Side-chain changes in a minibinder against a TubC docking domain protein

The starting design was a 64-residue minibinder modelled with one strand paired against a strand of its target, a TubC N-terminal docking domain-containing protein from Pseudomonadaceae. None of these binders was made or tested, so every structure and binding effect is a prediction.

Target sequence: MAAIDYLKQLGLRAQRKGSRVYVSPKARITDDVRRYVKSHRLELLAELSANDGIARKMHWQITLSGKTLCTMIGEPMTHTEALEAARFRWPDAEVQ

Starting binder: SRKMVIHYLRKLMGPARSVTPGELDLNGELYPAYNVTDEDGNKYKVMVFFDKNGKPQLAIVRIN

The predicted pose of the binder on its target:
Amino acid sequence: MAAIDYLKQLGLRAQRKGSRVYVSPKARITDDVRRYVKSHRLELLAELSANDGIARKMHWQITLSGKTLCTMIGEPMTHTEALEAARFRWPDAEVQ
Amino acid sequence: SRKMVIHYLRKLMGPARSVTPGELDLNGELYPAYNVTDEDGNKYKVMVFFDKNGKPQLAIVRIN
């Protein structure tokens, strides 16, 4: 289950602006929600970028042989550019 | 460089409590890296690598 789904189940919306996750409506934000967002910041940022329909993203999950290797972060890139960048270092890498 | 790591971390994830030298094991290879704790206490290992055009990228692994 994606990290964003936890928030949606509580009737919350999330939006990414730069390095921050903004959650609304504020009236539904509990201490549990605040802790969840803080502990899942990277996951939420990745999910919100993918959900925005952006042709370019700043961060990409790199997998090697079906296993998660790391998150790659840089200037906004298309999928093709991100794949080329990852494969320069790890020839068999995939990105998502 | 440390400045580049701090720049991209701040841009994407906000300020960090600490950035200290360290190492990161990726697929059996050991790379110079940084141990980073963000403002919320999440811990990461971060390294810089470059594409074929010399453009820097950050590789980040969460460790807590």

In the binder's fourth strand, Leu58 and Ile60 formed backbone hydrogen bonds with target Ile73 and Thr71. Phe49, on the third strand, lay against target Met72, Arg89 and Trp90. Salt bridges joined binder Asp38, Lys52 and Lys55 to target Arg41, Glu84 and Glu75, respectively. All mutations below are in the binder.

1. The first candidate combined p.Phe49Val and p.Lys55Tyr, replacing the ring against target Met72, Arg89 and Trp90 and the lysine paired with target Glu75. It was predicted to diminish binding. Val49 reached only target Arg89, and Tyr55 found no lasting partner. Reduced packing, the missing salt bridge or both could have been responsible.

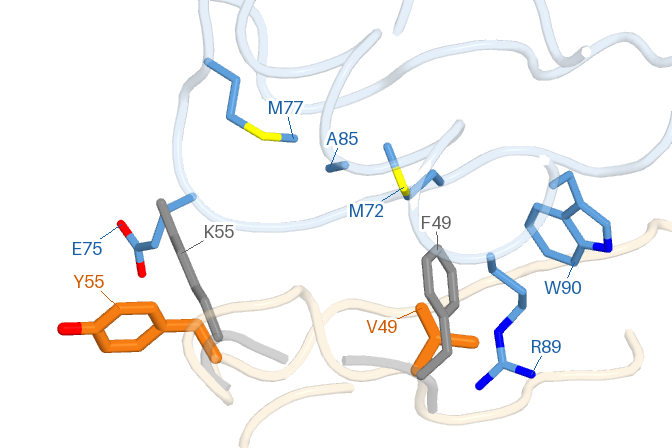
Mutations p.Phe49Val and p.Lys55Tyr, with old side chains in gray, new ones in orange and target residues, including Met72, Glu75, Arg89 and Trp90, in blue. Only one of the repeated predictions is pictured each time, with dashes for its possible hydrogen bonds; the discussion ignores those that don't recur across predictions.

2. In the first helix, p.Lys11Glu changed a residue that grazed target Ser19, while p.Leu58Tyr changed the strand partner of target Ile73. Predicted binding stayed about level, and the starting design was kept. Glu11 met target Leu42 and Tyr58 added packing against target Ile73, but binder contacts with target Lys38 and Arg41 disappeared, perhaps cancelling the gains.

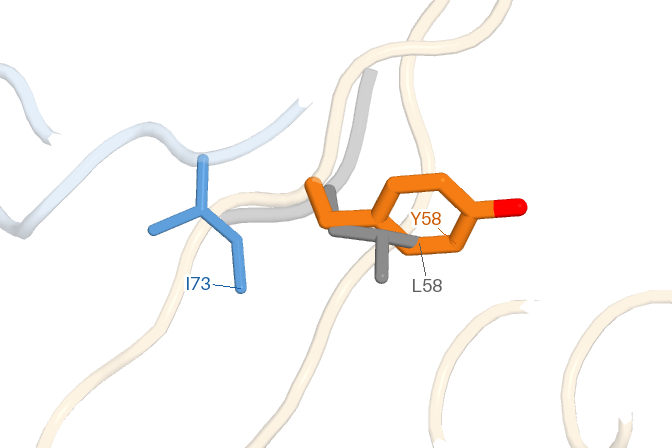
Mutation p.Leu58Tyr beside target Ile73, with the old binder laid onto the new pose.

3. Next came p.Gly14Tyr and p.Val61Tyr. The loop glycine's backbone had hydrogen-bonded to target Ser19, and the fourth-strand valine had rested on target Cys70. The pair was predicted to diminish binding greatly. This candidate could not be placed reliably on the target, so its contacts offered no explanation. Either ring may have been too bulky, or the loop may have needed glycine's flexibility.

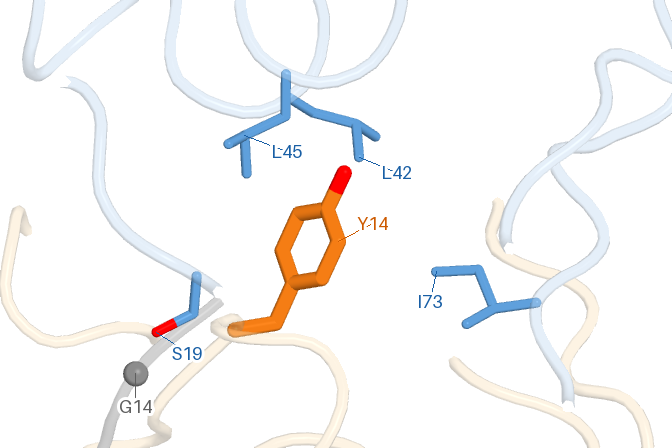
Mutation p.Gly14Tyr near target Ser19, Leu42, Leu45 and Ile73, with the variant laid onto the earlier design's pose.

4. Mutations p.Leu58Val and p.Ile60Ala shortened the residues paired with target Ile73 and Thr71; Ile60 had also leaned on that isoleucine. Together they were predicted to boost binding, making this the best design so far. The backbone bonds survived, and binder Val58 and Met13 now touched target Ile73 while position 60 no longer did. Valine's preference for strands or an easier fit may have helped, though neither mutation was tried alone.

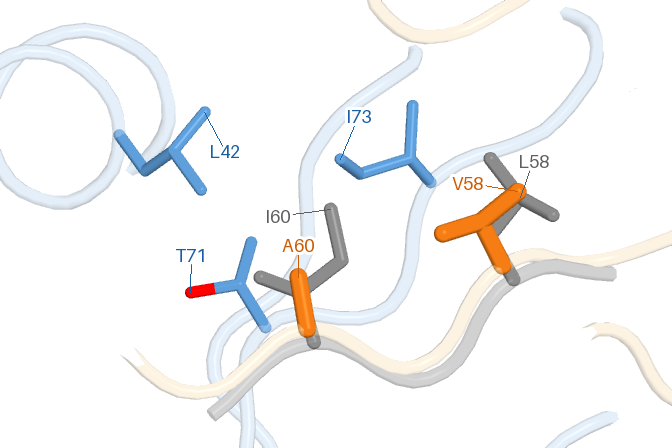
Mutations p.Leu58Val and p.Ile60Ala with target Leu42, Thr71 and Ile73.

5. Two loop positions changed with p.Ala16Leu and p.Asn27Asp. Ala16 had no stable target contact, whereas Asn27 sat against target Leu64. Predicted binding hardly moved, and the candidate was set aside. Leu16 remained unengaged and Asp27 kept the same neighbour. Elsewhere, binder Glu39 gained a salt bridge to target Arg20 as binder Met13 left target Ile73, possibly an even trade.

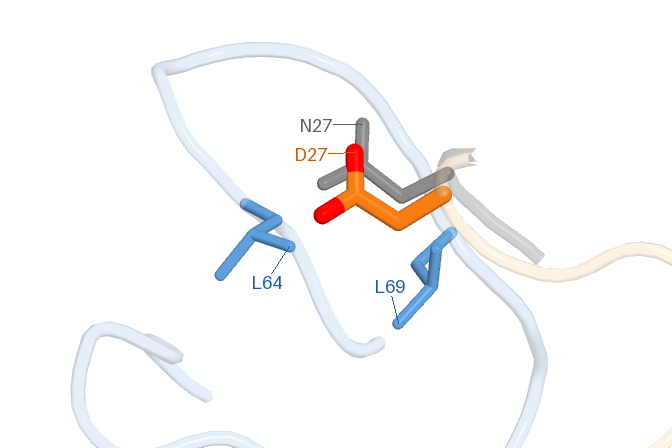
Mutation p.Asn27Asp beside target Leu64 and Leu69.

6. This candidate carried p.Leu26Trp, where the first strand met target Leu69 and Trp90, and p.Phe49Tyr, facing target Met72, Arg89 and Trp90. It was predicted to diminish binding sharply. Trp26 spread over target Leu64, Lys67, Thr68 and Leu69 and hydrogen-bonded to the threonine's backbone, but left target Trp90. Tyr49 lost target Met72. The added contacts apparently could not replace the original nonpolar fit.

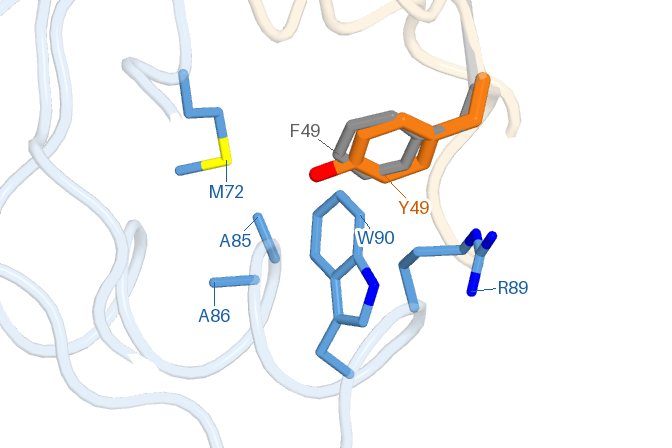
Mutation p.Phe49Tyr among target Met72, Ala85, Ala86, Arg89 and Trp90.

7. Here p.Phe49Tyr was joined by p.Val58Met, at the valine lying against target Ile73. Binding was predicted to diminish greatly. Met58 preserved the valine's contacts, but Tyr49 held only target Arg89, and binder Asp51 left target Ala85. With both Tyr49 candidates faring so poorly, a plausible inference was that the polar hydroxyl did not suit this site, although each had a second mutation.

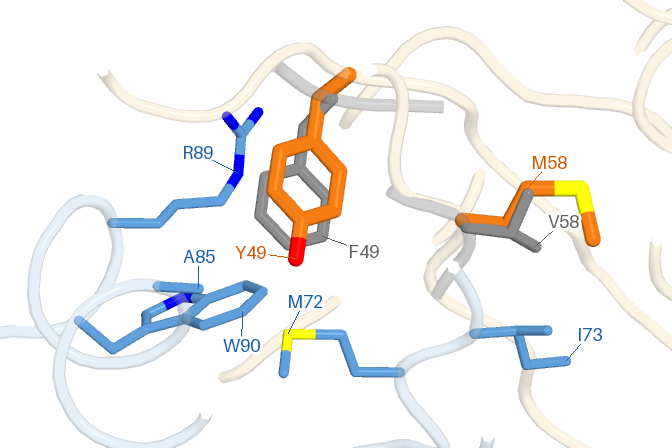
Mutations p.Phe49Tyr and p.Val58Met with target Met72, Ile73, Arg89 and Trp90.

8. Mutation p.Asn42Lys replaced a third-strand residue hydrogen-bonded to the backbone of target Lys38, and p.Ala60Met enlarged the backbone partner of target Thr71. The prediction was for little change in binding, so neither was retained. Lys42 had no steady partner, while Met60 added packing against target Thr71 and Ile73. The effects may have balanced, and position 60 evidently had room for more than alanine.

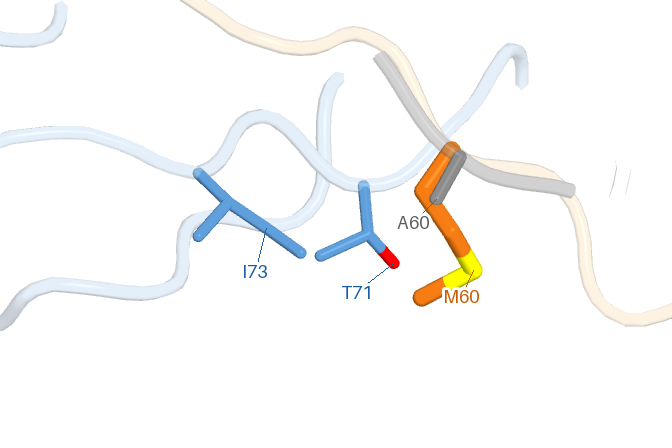
Mutation p.Ala60Met beside target Thr71 and Ile73, with the old binder laid onto the new pose.

9. The next pair was p.Tyr31Glu and p.Gln57Val. Second-strand Tyr31 had touched target Arg89 and hydrogen-bonded to target Trp90, while fourth-strand Gln57 only brushed target Met72, Ile73, Gly74, Met77 and Ala85. Predicted binding was essentially unchanged, and the pair was dropped. Glu31 formed a salt bridge with target Arg89 and Val57 settled on target Met72, which perhaps made up for the missing ring.

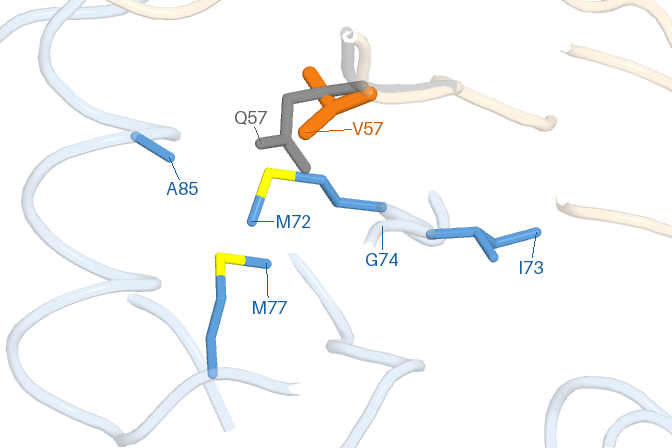
Mutation p.Gln57Val near target Met72, Met77 and Ala85.

10. At opposite ends of the fourth strand, p.Pro56Trp replaced a proline that skimmed target Gly74, and p.Arg62Tyr an arginine that touched target Ser39 and hydrogen-bonded to its backbone. These mutations were predicted to diminish binding. Trp56 made no lasting contact, and Tyr62 lay against target Lys38 and Ser39 without the hydrogen bond. Losing that bond or proline's rigidity may have been the cost.

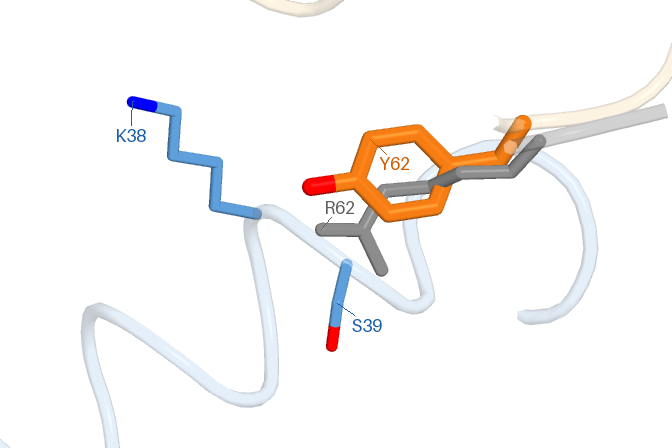
Mutation p.Arg62Tyr beside target Lys38 and Ser39.

11. Mutations p.Tyr31Phe and p.Phe49Asn altered the binder rings adjoining target Arg89 and Trp90. Binding was predicted to diminish. Phe31 kept its packing on target Arg89 but lacked the hydrogen-bonding hydroxyl, and Asn49 scarcely reached that arginine. Other binder contacts with target Ile73, Ala85 and Phe88 also went. A small polar amide was probably a poor substitute for a broad nonpolar ring.

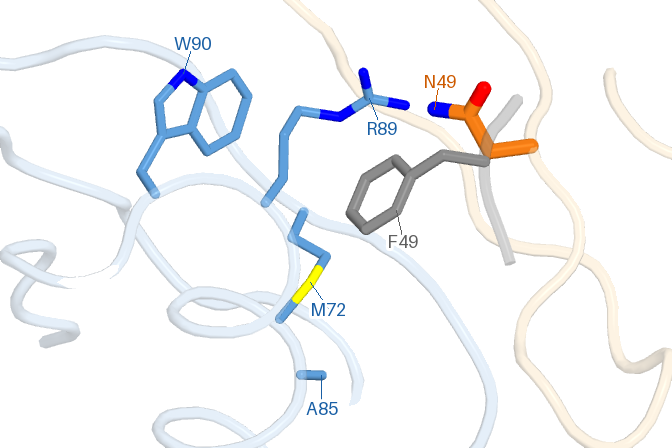
Mutation p.Phe49Asn with target Met72, Ala85, Arg89 and Trp90.

12. Two leucines were shortened by p.Leu12Val and p.Leu26Val. Helical Leu12 had touched target Ile73 and Gly74, and Leu26 had touched target Leu69 and Trp90. The combination was predicted to diminish binding. Val12 lost target Gly74, while Val26 kept its neighbours. Valine's shorter reach, or its weaker tendency to form a helix at position 12, could explain the decline.

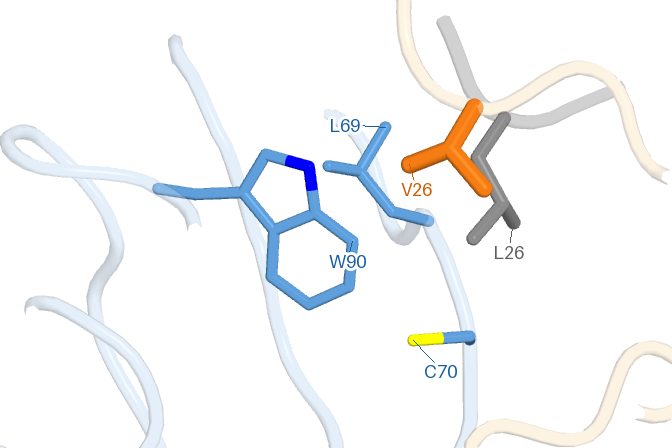
Mutation p.Leu26Val near target Leu69, Cys70 and Trp90.

13. This candidate paired p.Arg2Leu, at a helix position with no steady target contact, with p.Gln57Phe, at the glutamine loosely facing target Met72 and Met77. Predicted binding remained much the same, and neither was adopted. Leu2 stayed unengaged, but Phe57 covered target Met72, Gly74, Met77 and Ala85. The contacts did not explain why this broader packing brought no benefit.

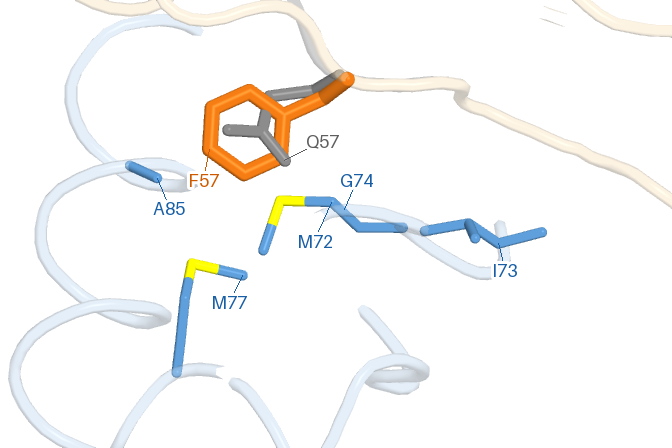
Mutation p.Gln57Phe among target Met72, Gly74, Met77 and Ala85, with the old binder laid onto the new pose.

14. Mutation p.Asn27Asp, beside target Leu64, returned with p.Gln57Leu, at the glutamine that grazed target Met72 and Met77. The candidate was predicted to boost binding and became the best design so far. Asp27 kept its contact and Leu57 nestled against those methionines, although binder Leu12 left target Ile73. Leucine plausibly suited the flexible, nonpolar patch. Asp27 had appeared in a neutral candidate earlier, but neither mutation's effect was isolated.

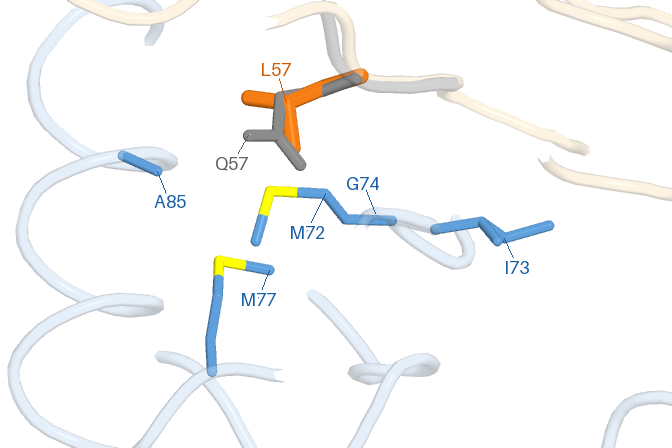
Mutation p.Gln57Leu near target Met72, Met77 and Ala85.

15. Adjacent rings came from p.Leu57Phe and p.Val58Tyr, replacing the leucine on target Met72 and Met77 and the valine on target Ile73. They were predicted to diminish binding steeply. Phe57 additionally reached target Gly74 and Ala85, while Tyr58 kept its backbone bond but lost the packing on target Ile73. Each ring had been tolerated in another background, so crowding between them, or losing leucine and valine together, may have mattered.

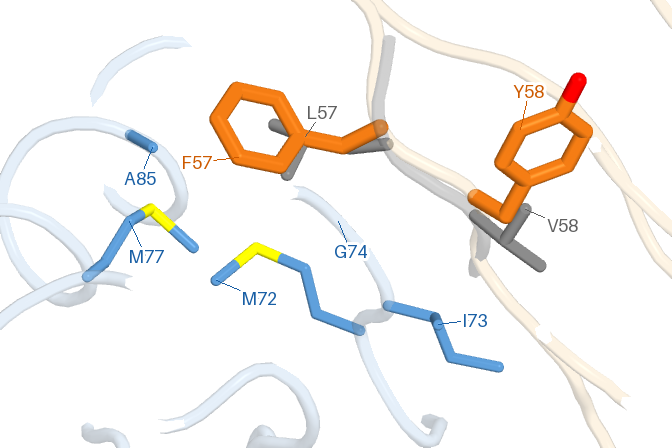
Mutations p.Leu57Phe and p.Val58Tyr with target Met72, Ile73, Gly74, Met77 and Ala85.

16. Mutations p.Phe49Arg and p.Leu57Ser put polar side chains in place of those resting on target Met72. Binding was predicted to diminish by a wide margin. Arg49 still touched target Arg89 and Trp90 but lost the methionine, which Ser57 only brushed. Uncovering this nonpolar surface probably hurt, as might placing a positive charge beside target Arg89.

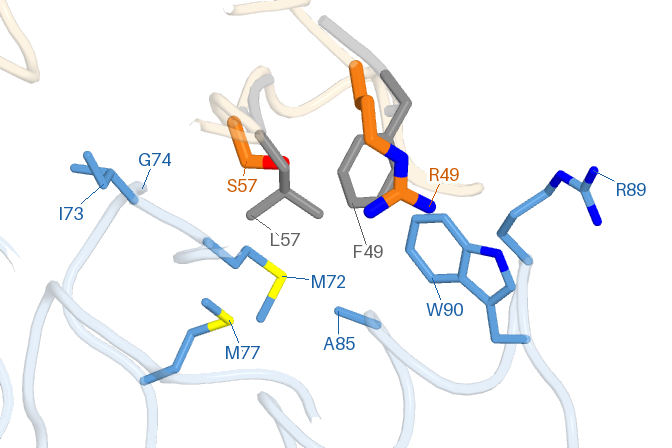
Mutations p.Phe49Arg and p.Leu57Ser with target Met72, Met77, Arg89 and Trp90.

The best design overall was candidate 14, carrying p.Asn27Asp, p.Gln57Leu, p.Leu58Val and p.Ile60Ala. Together these were predicted to boost binding greatly over the start, with a confidently modelled interface.

Final binder: SRKMVIHYLRKLMGPARSVTPGELDLDGELYPAYNVTDEDGNKYKVMVFFDKNGKPLVAAVRIN

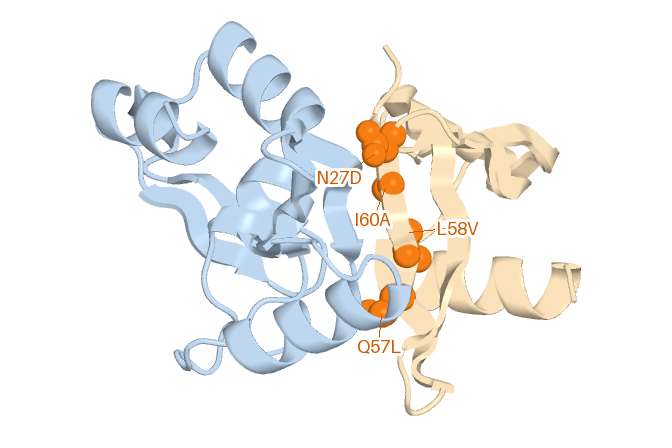
The final complex, with the target in pale blue, the binder in pale orange and side chains that differ from the start as orange spheres.

Against this target, the predictions favored backbone pairing from binder positions 58 and 60 to target Ile73 and Thr71, flanked by nonpolar packing. Valine at 58 with alanine at 60 did well, although methionine was tolerated at 60. The favored cover for target Met72 came from phenylalanine at 49, which also reached target Arg89 and Trp90, and leucine at 57, which also reached target Met77. Around this core, the best design kept binder Leu12, Leu26 and Val61 for packing, Arg62 for its hydrogen bond, and Asp38 and Lys52 for salt bridges.

The clearest thing to avoid was replacing binder Phe49, since every candidate that did so lost predicted binding. With the caution that mutations always came in pairs, the predictions also disfavored rings at both 57 and 58, tyrosines at 14 and 61, valines at 12 and 26, and aromatic replacements at 56 and 62.